The target was PurS from Flavihumibacter, a subunit of the purine biosynthesis enzyme phosphoribosylformylglycinamidine synthase. Its site comprised the edge of a beta sheet, a neighbouring helix and the loop between them. Plausible as they may seem, the structures and binding effects described here were all computed, not measured.

The target sequence was: MTFSVQVKVMPLKELLDPQGKAVMGGLGNLGLNAITDVRIGKNITLQVEAADGDEARSIAEQAAKKLLANPVMEQFEITIN

The starting design, an 82-residue minibinder, was: SSKLEEDAEKIEKALIEVFGEEKGIKVEADDDFLPKDENSYIFEFSLGDGRKLYVAFRKKPEDEDLEEILKKSIEIIEKFLN

Here is the predicted structure of the unmutated complex.
């Protein structure tokens, strides 16, 4: 069976996002009232051939750990569609 | 739907008007509804009350345009949330 799997890759919450920080620093004079931070990430869609959803998730987790996310700087969340 | 979800729809329309339909812009109060059929570039905005607003582009912004895109996006978001 083919599963559509969404992998959301974002900077770790406890680390500064260099791109987000650079933007917020450049915008410091805009008088931001509602927005306190911005993080920049990727939503990656995979098509996974697997016997069931648990196997599809396991395959996607391996791909995320090995290739899609930098484990030093990033976290990922997986959603099966 | 919540007030933030209603504002997200208005913000999305405003961003599309500014940046064009070809960018494939989506705005959601929850990441459950981000584009599921292809890759996207995500801006996650943290709000002062702990809520989050997500802006997704199907076409990656050019590096040289990123600051301007974020500035305009922030201006539009602040206008609707204040």
């Amino acid at each position: 069976m083919t599963f559509s799997v969404q992998v959301k890759v974002m900077p770790l919450k406890e680390l500064l996002d260099p791109q987000g920080k650079a933007v917020m620093g450049g915008l410091g004079n805009l008088g931001l009232n509602a927005i306190t931070d911005v993080r920049i990430g990727k939503n990656i869609t995979l098509q996974v051939e697997a016997a069931d959803g648990d196997e599809a998730r396991s395959i996607a987790e391996q791909a995320a750990k090995k290739l899609l996310a930098n484990p030093v700087m990033e976290q990922f969340e997986i959603t099966i569609n | 739907s919540s007030k933030l979800e209603e504002d997200a729809e208005k913000i999305e329309k405003a961003l599309i008007e500014v940046f064009g339909e070809e960018k494939g812009i989506k705005v959601e109060a929850d990441d459950d509804f981000l584009p599921k059929d292809e890759n996207s570039y995500i801006f996650e905005f943290s709000l002062g009350d702990g809520r989050k607003l997500y802006v997704a582009f199907r076409k990656k912004p050019e590096d040289e345009d990123l600051e301007e895109i974020l500035k305009k996006s922030i201006e539009i978001i602040e206008k609707f949330l204040n």

The binder's second strand paired with target residues Thr36 to Asn43, and the loop before it reached toward the target's Lys8 and Thr45. Its second helix lay against the target's Val23, Leu27 and Ile35. Each new design was compared with the parent sequence, meaning the best one up to that point.

The first design combined D31E and I77L. The binder's loop residue Asp31 had formed a salt bridge with target Lys8, close to the like charge of target Glu77, while its helix residue Ile77 had rested on target Ile35. The pair was predicted to improve binding and became the parent sequence. Glu31 kept the bridge and also packed against Lys8, and Leu77 still met Ile35. Glutamate's extra reach may have helped, although neither mutation was tested alone.

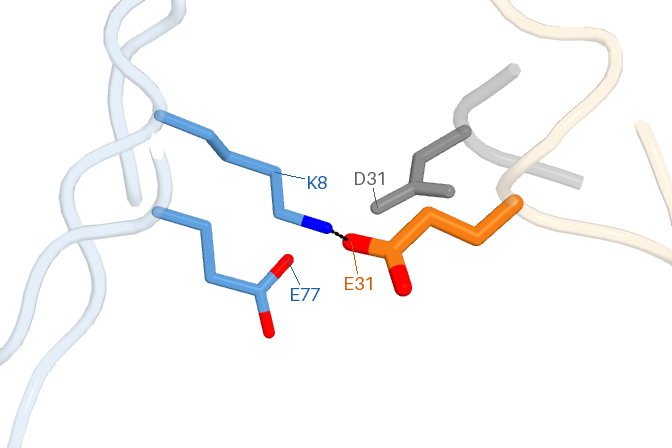
D31E is shown near target Lys8 and Glu77, with the old side chain gray, the new one orange and target residues blue. The close-ups each come from a single predicted structure, whose polar contacts are dashed; some don't hold up in repeat predictions, and the text doesn't count them.

Next came E38D, L47I and I74V. In the binder, Glu38 had hydrogen bonded through backbone to target Thr45, strand residue Leu47 had grazed target Ala34 to Thr36, and helix residue Ile74 had covered target Leu27 and Ile35. Predicted binding was essentially unchanged, and the parent stayed. Asp38 added a backbone hydrogen bond to Asn43, and Ile47 remained peripheral. The shorter Val74 lost Ile35, but binder Leu81 picked it up, perhaps compensating.

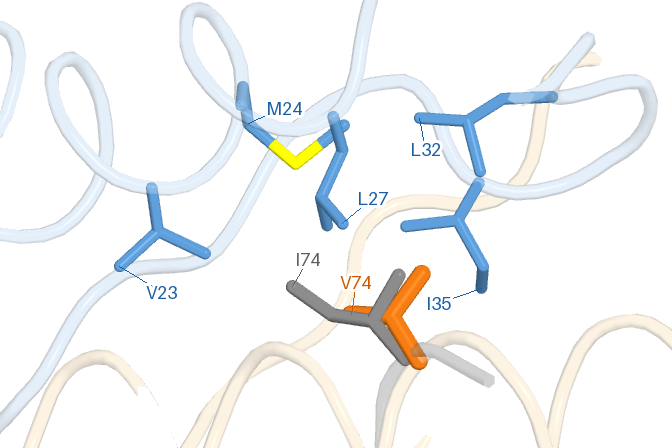
I74V is shown with target Val23, Leu27 and Ile35.

The third design carried Y41W, L47V and L70A. On the binder's strand, Tyr41 had leaned on target Lys42 and Leu47 had made little contact; on its helix, Leu70 had touched target Val23 and Ile40. This combination was predicted to be advantageous, and all three were carried forward. Trp41 stayed on Lys42, Val47 engaged Ile35, and Ala70 retained only Val23. Binder Phe43 and Ile74 now reached target Val38 and Leu32, respectively, though some polar contacts disappeared. Smaller side chains may have let the hydrophobic surfaces settle together, but the credit belonged to the group.

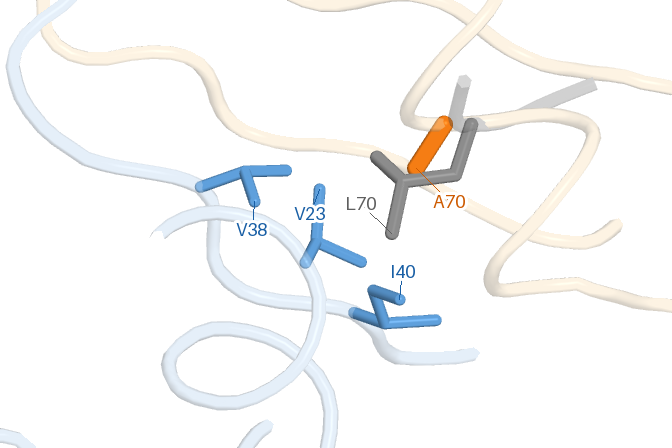
L70A is shown with target Val23, Val38 and Ile40.

S46D, A70L and L77I followed. The binder's Ser46 had paired through its backbone with target Thr36 and Asp37, while Ala70 had touched target Val23 and Leu77 target Ile35. The set was predicted to be severely damaging and was dropped. No reliable bound arrangement emerged. Since Leu70 and Ile77 had both been present in the starting complex, suspicion fell on Asp46, which would put a negative charge beside Asp37.

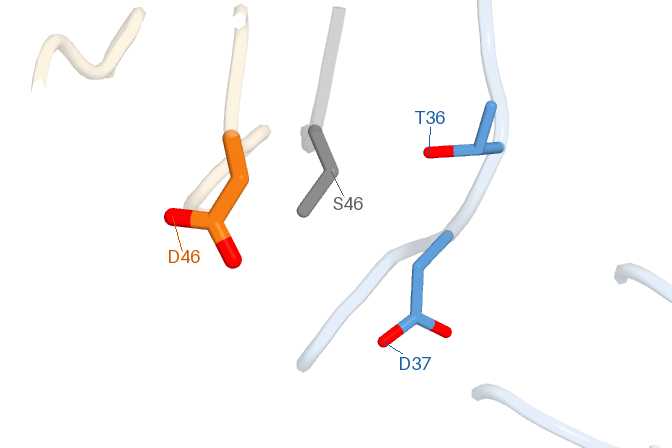
S46D is shown beside target Thr36 and Asp37, with the variant laid onto the earlier design's pose.

Another design joined K36F, E38K and F45L. In the binder's loop, Lys36 had contacted target Gln6, Thr79 and Asn81, and Glu38 had made backbone hydrogen bonds to target Asn43 and Thr45. Strand residue Phe45 had covered target Ile35 and Val38. These mutations were predicted to impair binding greatly, so the parent remained. The binder shifted, Phe36 lost Thr79 and Asn81, and Lys38 lost Asn43. Leu45 kept its partners, but binder Phe43 left Val38. Either the altered loop or the missing ring at 45 could have unsettled the fit.

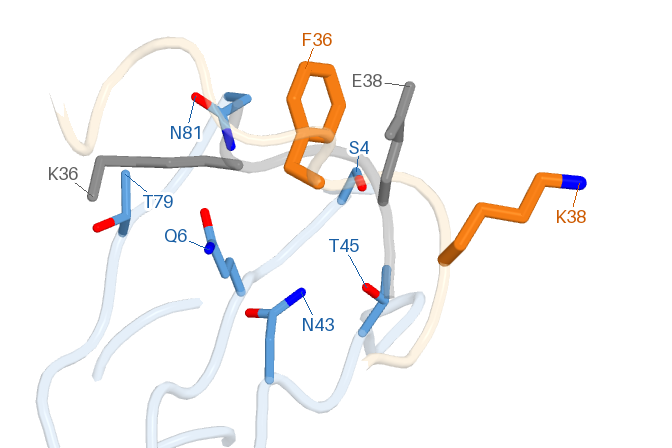
K36F and E38K are shown with target Gln6, Asn43, Thr45, Thr79 and Asn81.

E31R was then tried alone, reversing the charge of the binder glutamate that had bridged to target Lys8. It was predicted to impair binding and was not kept. Arg31 formed a salt bridge with target Glu77 instead, while still lying against Lys8. A positive charge so near that lysine probably cost more than the new bridge returned.

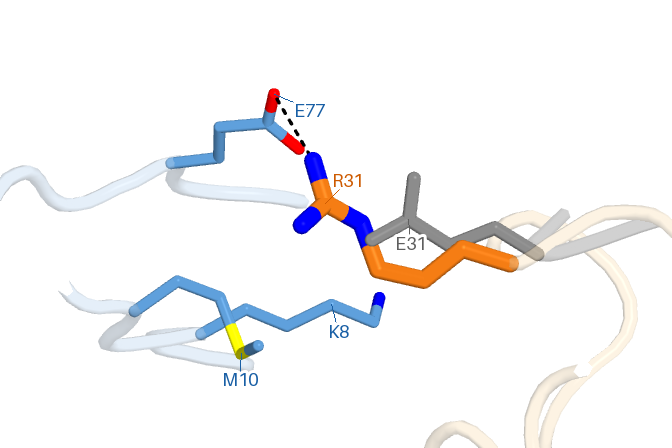
E31R is shown with target Lys8, Met10 and Glu77.

The seventh design introduced F33S, A56L and S73M, in the binder's loop, third strand and second helix. None of the original residues had touched the target consistently. The prediction was that the trio would be damaging, and the parent stood. The replacements made no lasting contact either, yet packing on target Met10, Val38 and Ile35 was reduced elsewhere. Changes within the binder's own fold may have been responsible; the contacts offered no direct explanation.

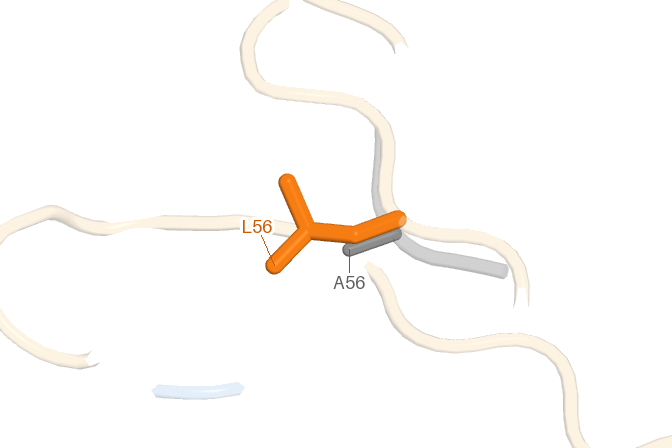
A56L is shown, with no target residue close enough to draw.

D37N was paired with A70I. The binder's loop residue Asp37 had only brushed target Thr45 and Asn81, and Ala70 had sat on target Val23. Together they were predicted to impair binding and were set aside. Both residues actually gained partners: Asn37 hydrogen bonded to target Ser4 and Asn81, and Ile70 reached Val23, Val38 and Ile40. However, binder Phe43 lost Val38 and binder Lys71 lost Val23, suggesting that bulk at 70 displaced its neighbours.

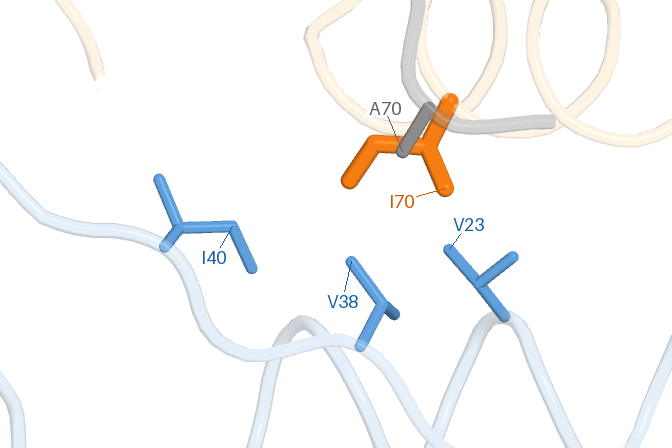
A70I is shown with target Val23, Val38 and Ile40.

The single mutation E78Q came next. From the binder's helix, Glu78 had lain along target Leu32 to Ile35, hydrogen bonding to the backbone of Asn33, Ala34 and Ile35. The substitution was predicted to be tolerated, with no clear gain, so the parent was retained. Gln78 kept its packing on Leu32 and Ala34 and its hydrogen bond to Ala34. Apparently neither the charge nor the full network was essential.

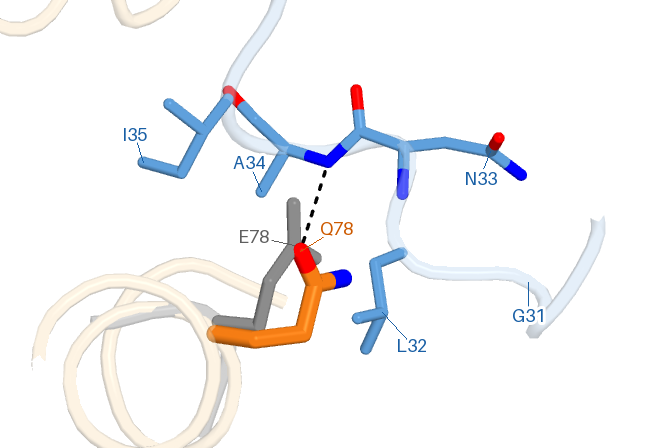
E78Q is shown beside target Leu32, Asn33, Ala34 and Ile35.

The tenth design restored three starting residues through E31D, W41Y and A70L. In the parent, Glu31 had bridged to target Lys8, Trp41 had rested on target Lys42, and Ala70 on target Val23. A large impairment of binding was predicted, and the design was discarded. Asp31 scarcely reached Lys8, and Tyr41 left Lys42. Leu70 added Ile40, but Phe43 and Lys71 lost the same contacts as with isoleucine at 70. That again suggested crowding, although the other two mutations may have contributed.

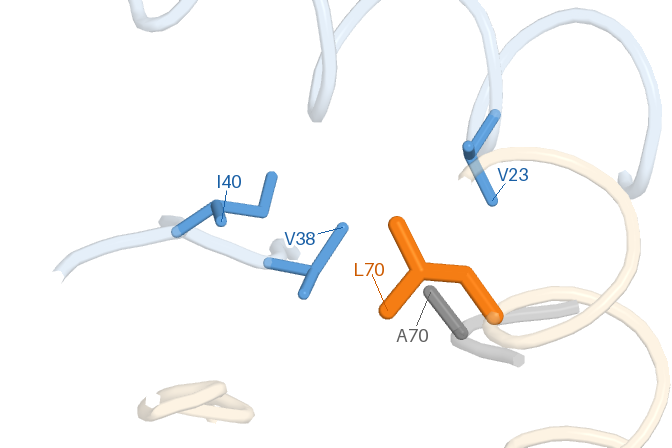
A70L is shown with target Val23, Val38 and Ile40.

L66V shortened a binder helix residue that had been only marginally in touch with target Gln19 and Ile40. On its own it was predicted to improve binding, giving a new parent sequence. Val66 was just as marginal, and the differences appeared in the binder's loop. There Leu34 packed on target Lys8, Pro35 hydrogen bonded to target Asn43 and Asp37 to target Ser4, while Glu31 let go of Lys8. A subtle reseating of the binder was possible, but the local contacts did not explain the gain.

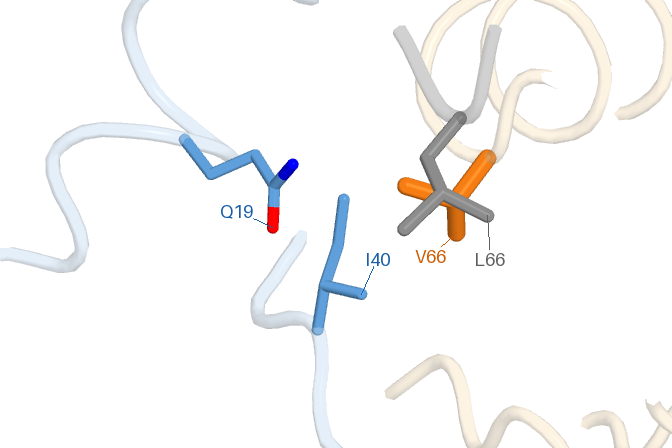
L66V is shown with target Gln19 and Ile40.

D32S, N39H and I42V were then combined. The binder's Asp32 had supplied a salt bridge to target Lys8, and Asn39 a hydrogen bond to the backbone of target Thr45. Strand residue Ile42 had packed against target Met10 and Gly41 to Asn43. This design was predicted to be damaging and went no further. Ser32 made no stable contact, and His39 traded the hydrogen bond for packing on Ile44 and Thr45. Val42 preserved strand pairing but covered less of the target. Any of these losses could have mattered.

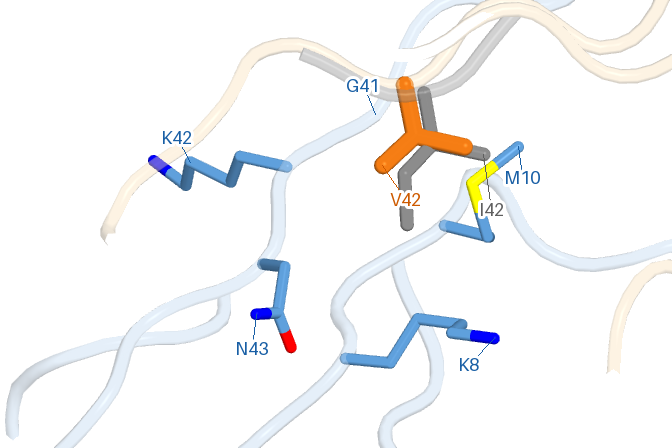
I42V is shown with target Met10, Gly41, Lys42 and Asn43.

F45H changed only the binder phenylalanine that had lain over target Ile35 and Val38. Binding was predicted to be drastically impaired, and Phe45 was kept. The variant could not be placed on the target with confidence. Histidine's smaller, polar ring was probably a poor match for this hydrophobic patch, where its nitrogens would struggle to find hydrogen bond partners.

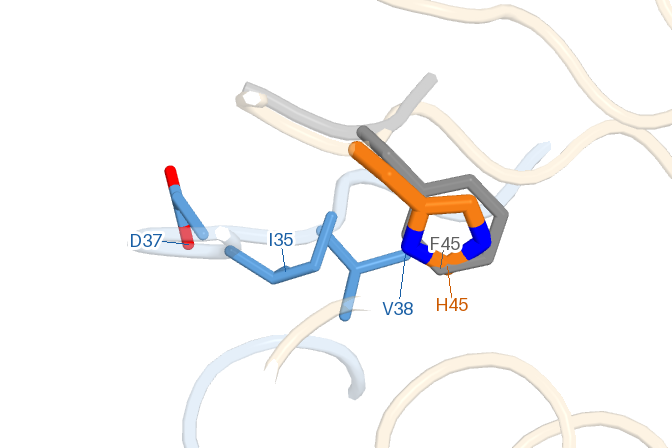
F45H is shown with target Ile35, Asp37 and Val38, with the variant laid onto the earlier design's pose.

K60D reversed the charge of a binder loop residue that had no regular contact with the target. It was predicted to be neutral and was not adopted. Asp60 also stayed clear of the interface, which likely explained the indifference.

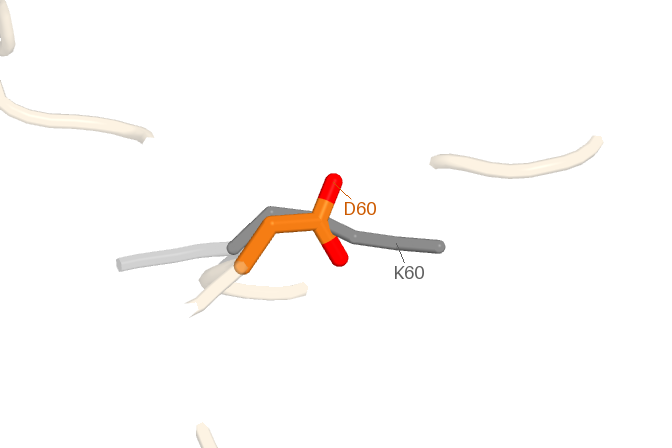
K60D is shown, with no target residue near enough to draw.

V18K and F33E placed charges in the binder's first helix and its loop, where neither Val18 nor Phe33 had steadily touched the target. The two were predicted to impair binding, leaving the parent in place. Neither new residue engaged the target. Glu31 regained Lys8, but the contacts that Leu34, Pro35 and Asp37 had gained with L66V vanished. Both designs that replaced Phe33 fared worse, hinting that it supported the loop, though it was never changed alone.

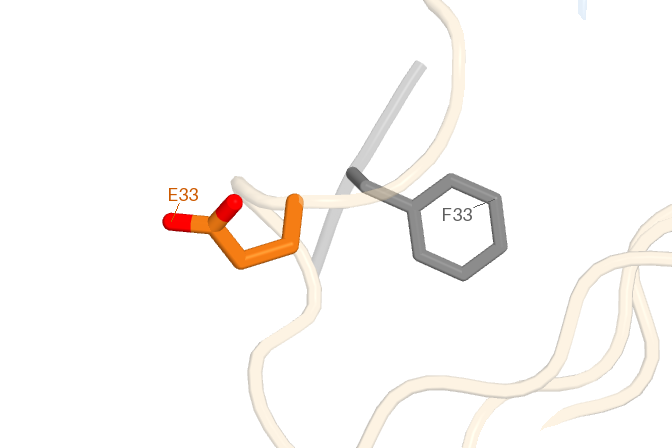
F33E is shown with the old binder laid onto the new pose and no target residue close enough to draw.

K36T came with S46Q. The binder's Lys36 had by now only skimmed target Asn81, while Ser46 had paired with target Thr36 and Asp37. Both together were predicted to be tolerated, without benefit, and the parent was unchanged. Thr36 of the binder made a backbone hydrogen bond to target Asn43, as other loop bonds came and went. Gln46 reproduced the serine's contacts, presumably because they depended mostly on backbone. This fitted the idea that charge, more than size, had counted against Asp46.

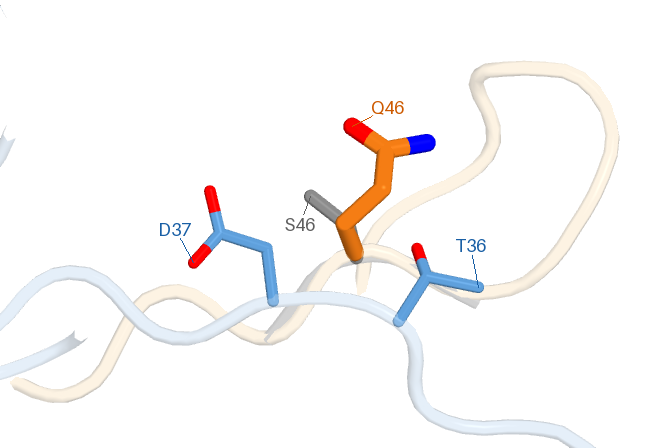
S46Q is shown with target Thr36 and Asp37.

The best design overall was the one produced by L66V, carrying D31E, Y41W, L47V, L66V, L70A and I77L. Its interface was modelled with confidence, and it was predicted to bind far better than the starting design.

Its sequence was: SSKLEEDAEKIEKALIEVFGEEKGIKVEADEDFLPKDENSWIFEFSVGDGRKLYVAFRKKPEDEDVEEIAKKSIEILEKFLN

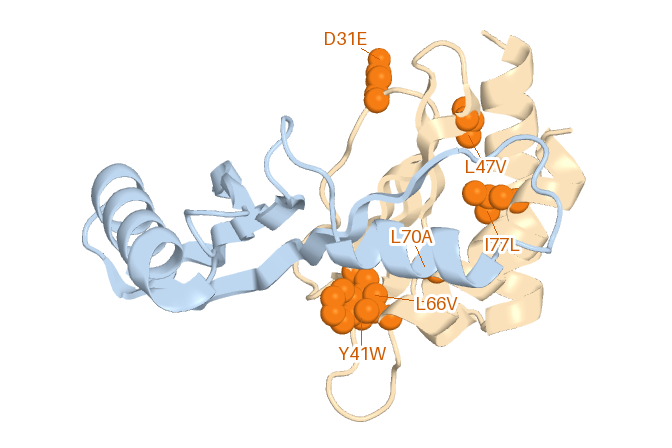
The whole final complex is shown with the target pale blue, the binder pale orange and side chains that differ from the start as orange spheres.

Taken together, the predictions favored a binder whose residues 40 to 46 paired with the target's edge strand, with hydrophobic side chains alongside. Phe45 over target Ile35 and Val38 was the clearest requirement, accompanied by Phe43 on Val38 and Ile40, Ile42 on Met10 and Trp41 on Lys42. On the binder's helix, they favored valine at 66 and, less certainly, alanine at 70, with aliphatic residues at 74, 77 and 81 covering the patch around target Leu27 and Ile35. Position 78 accepted glutamate or glutamine against the target's loop, and position 46 serine or glutamine. Near target Lys8, they favored acidic residues at binder positions 31 and 32.

The predictions argued against histidine at 45 and arginine at 31. From combined mutations only, they also cautioned against an acid at 46, bulk at 70 and polar replacements for Phe33.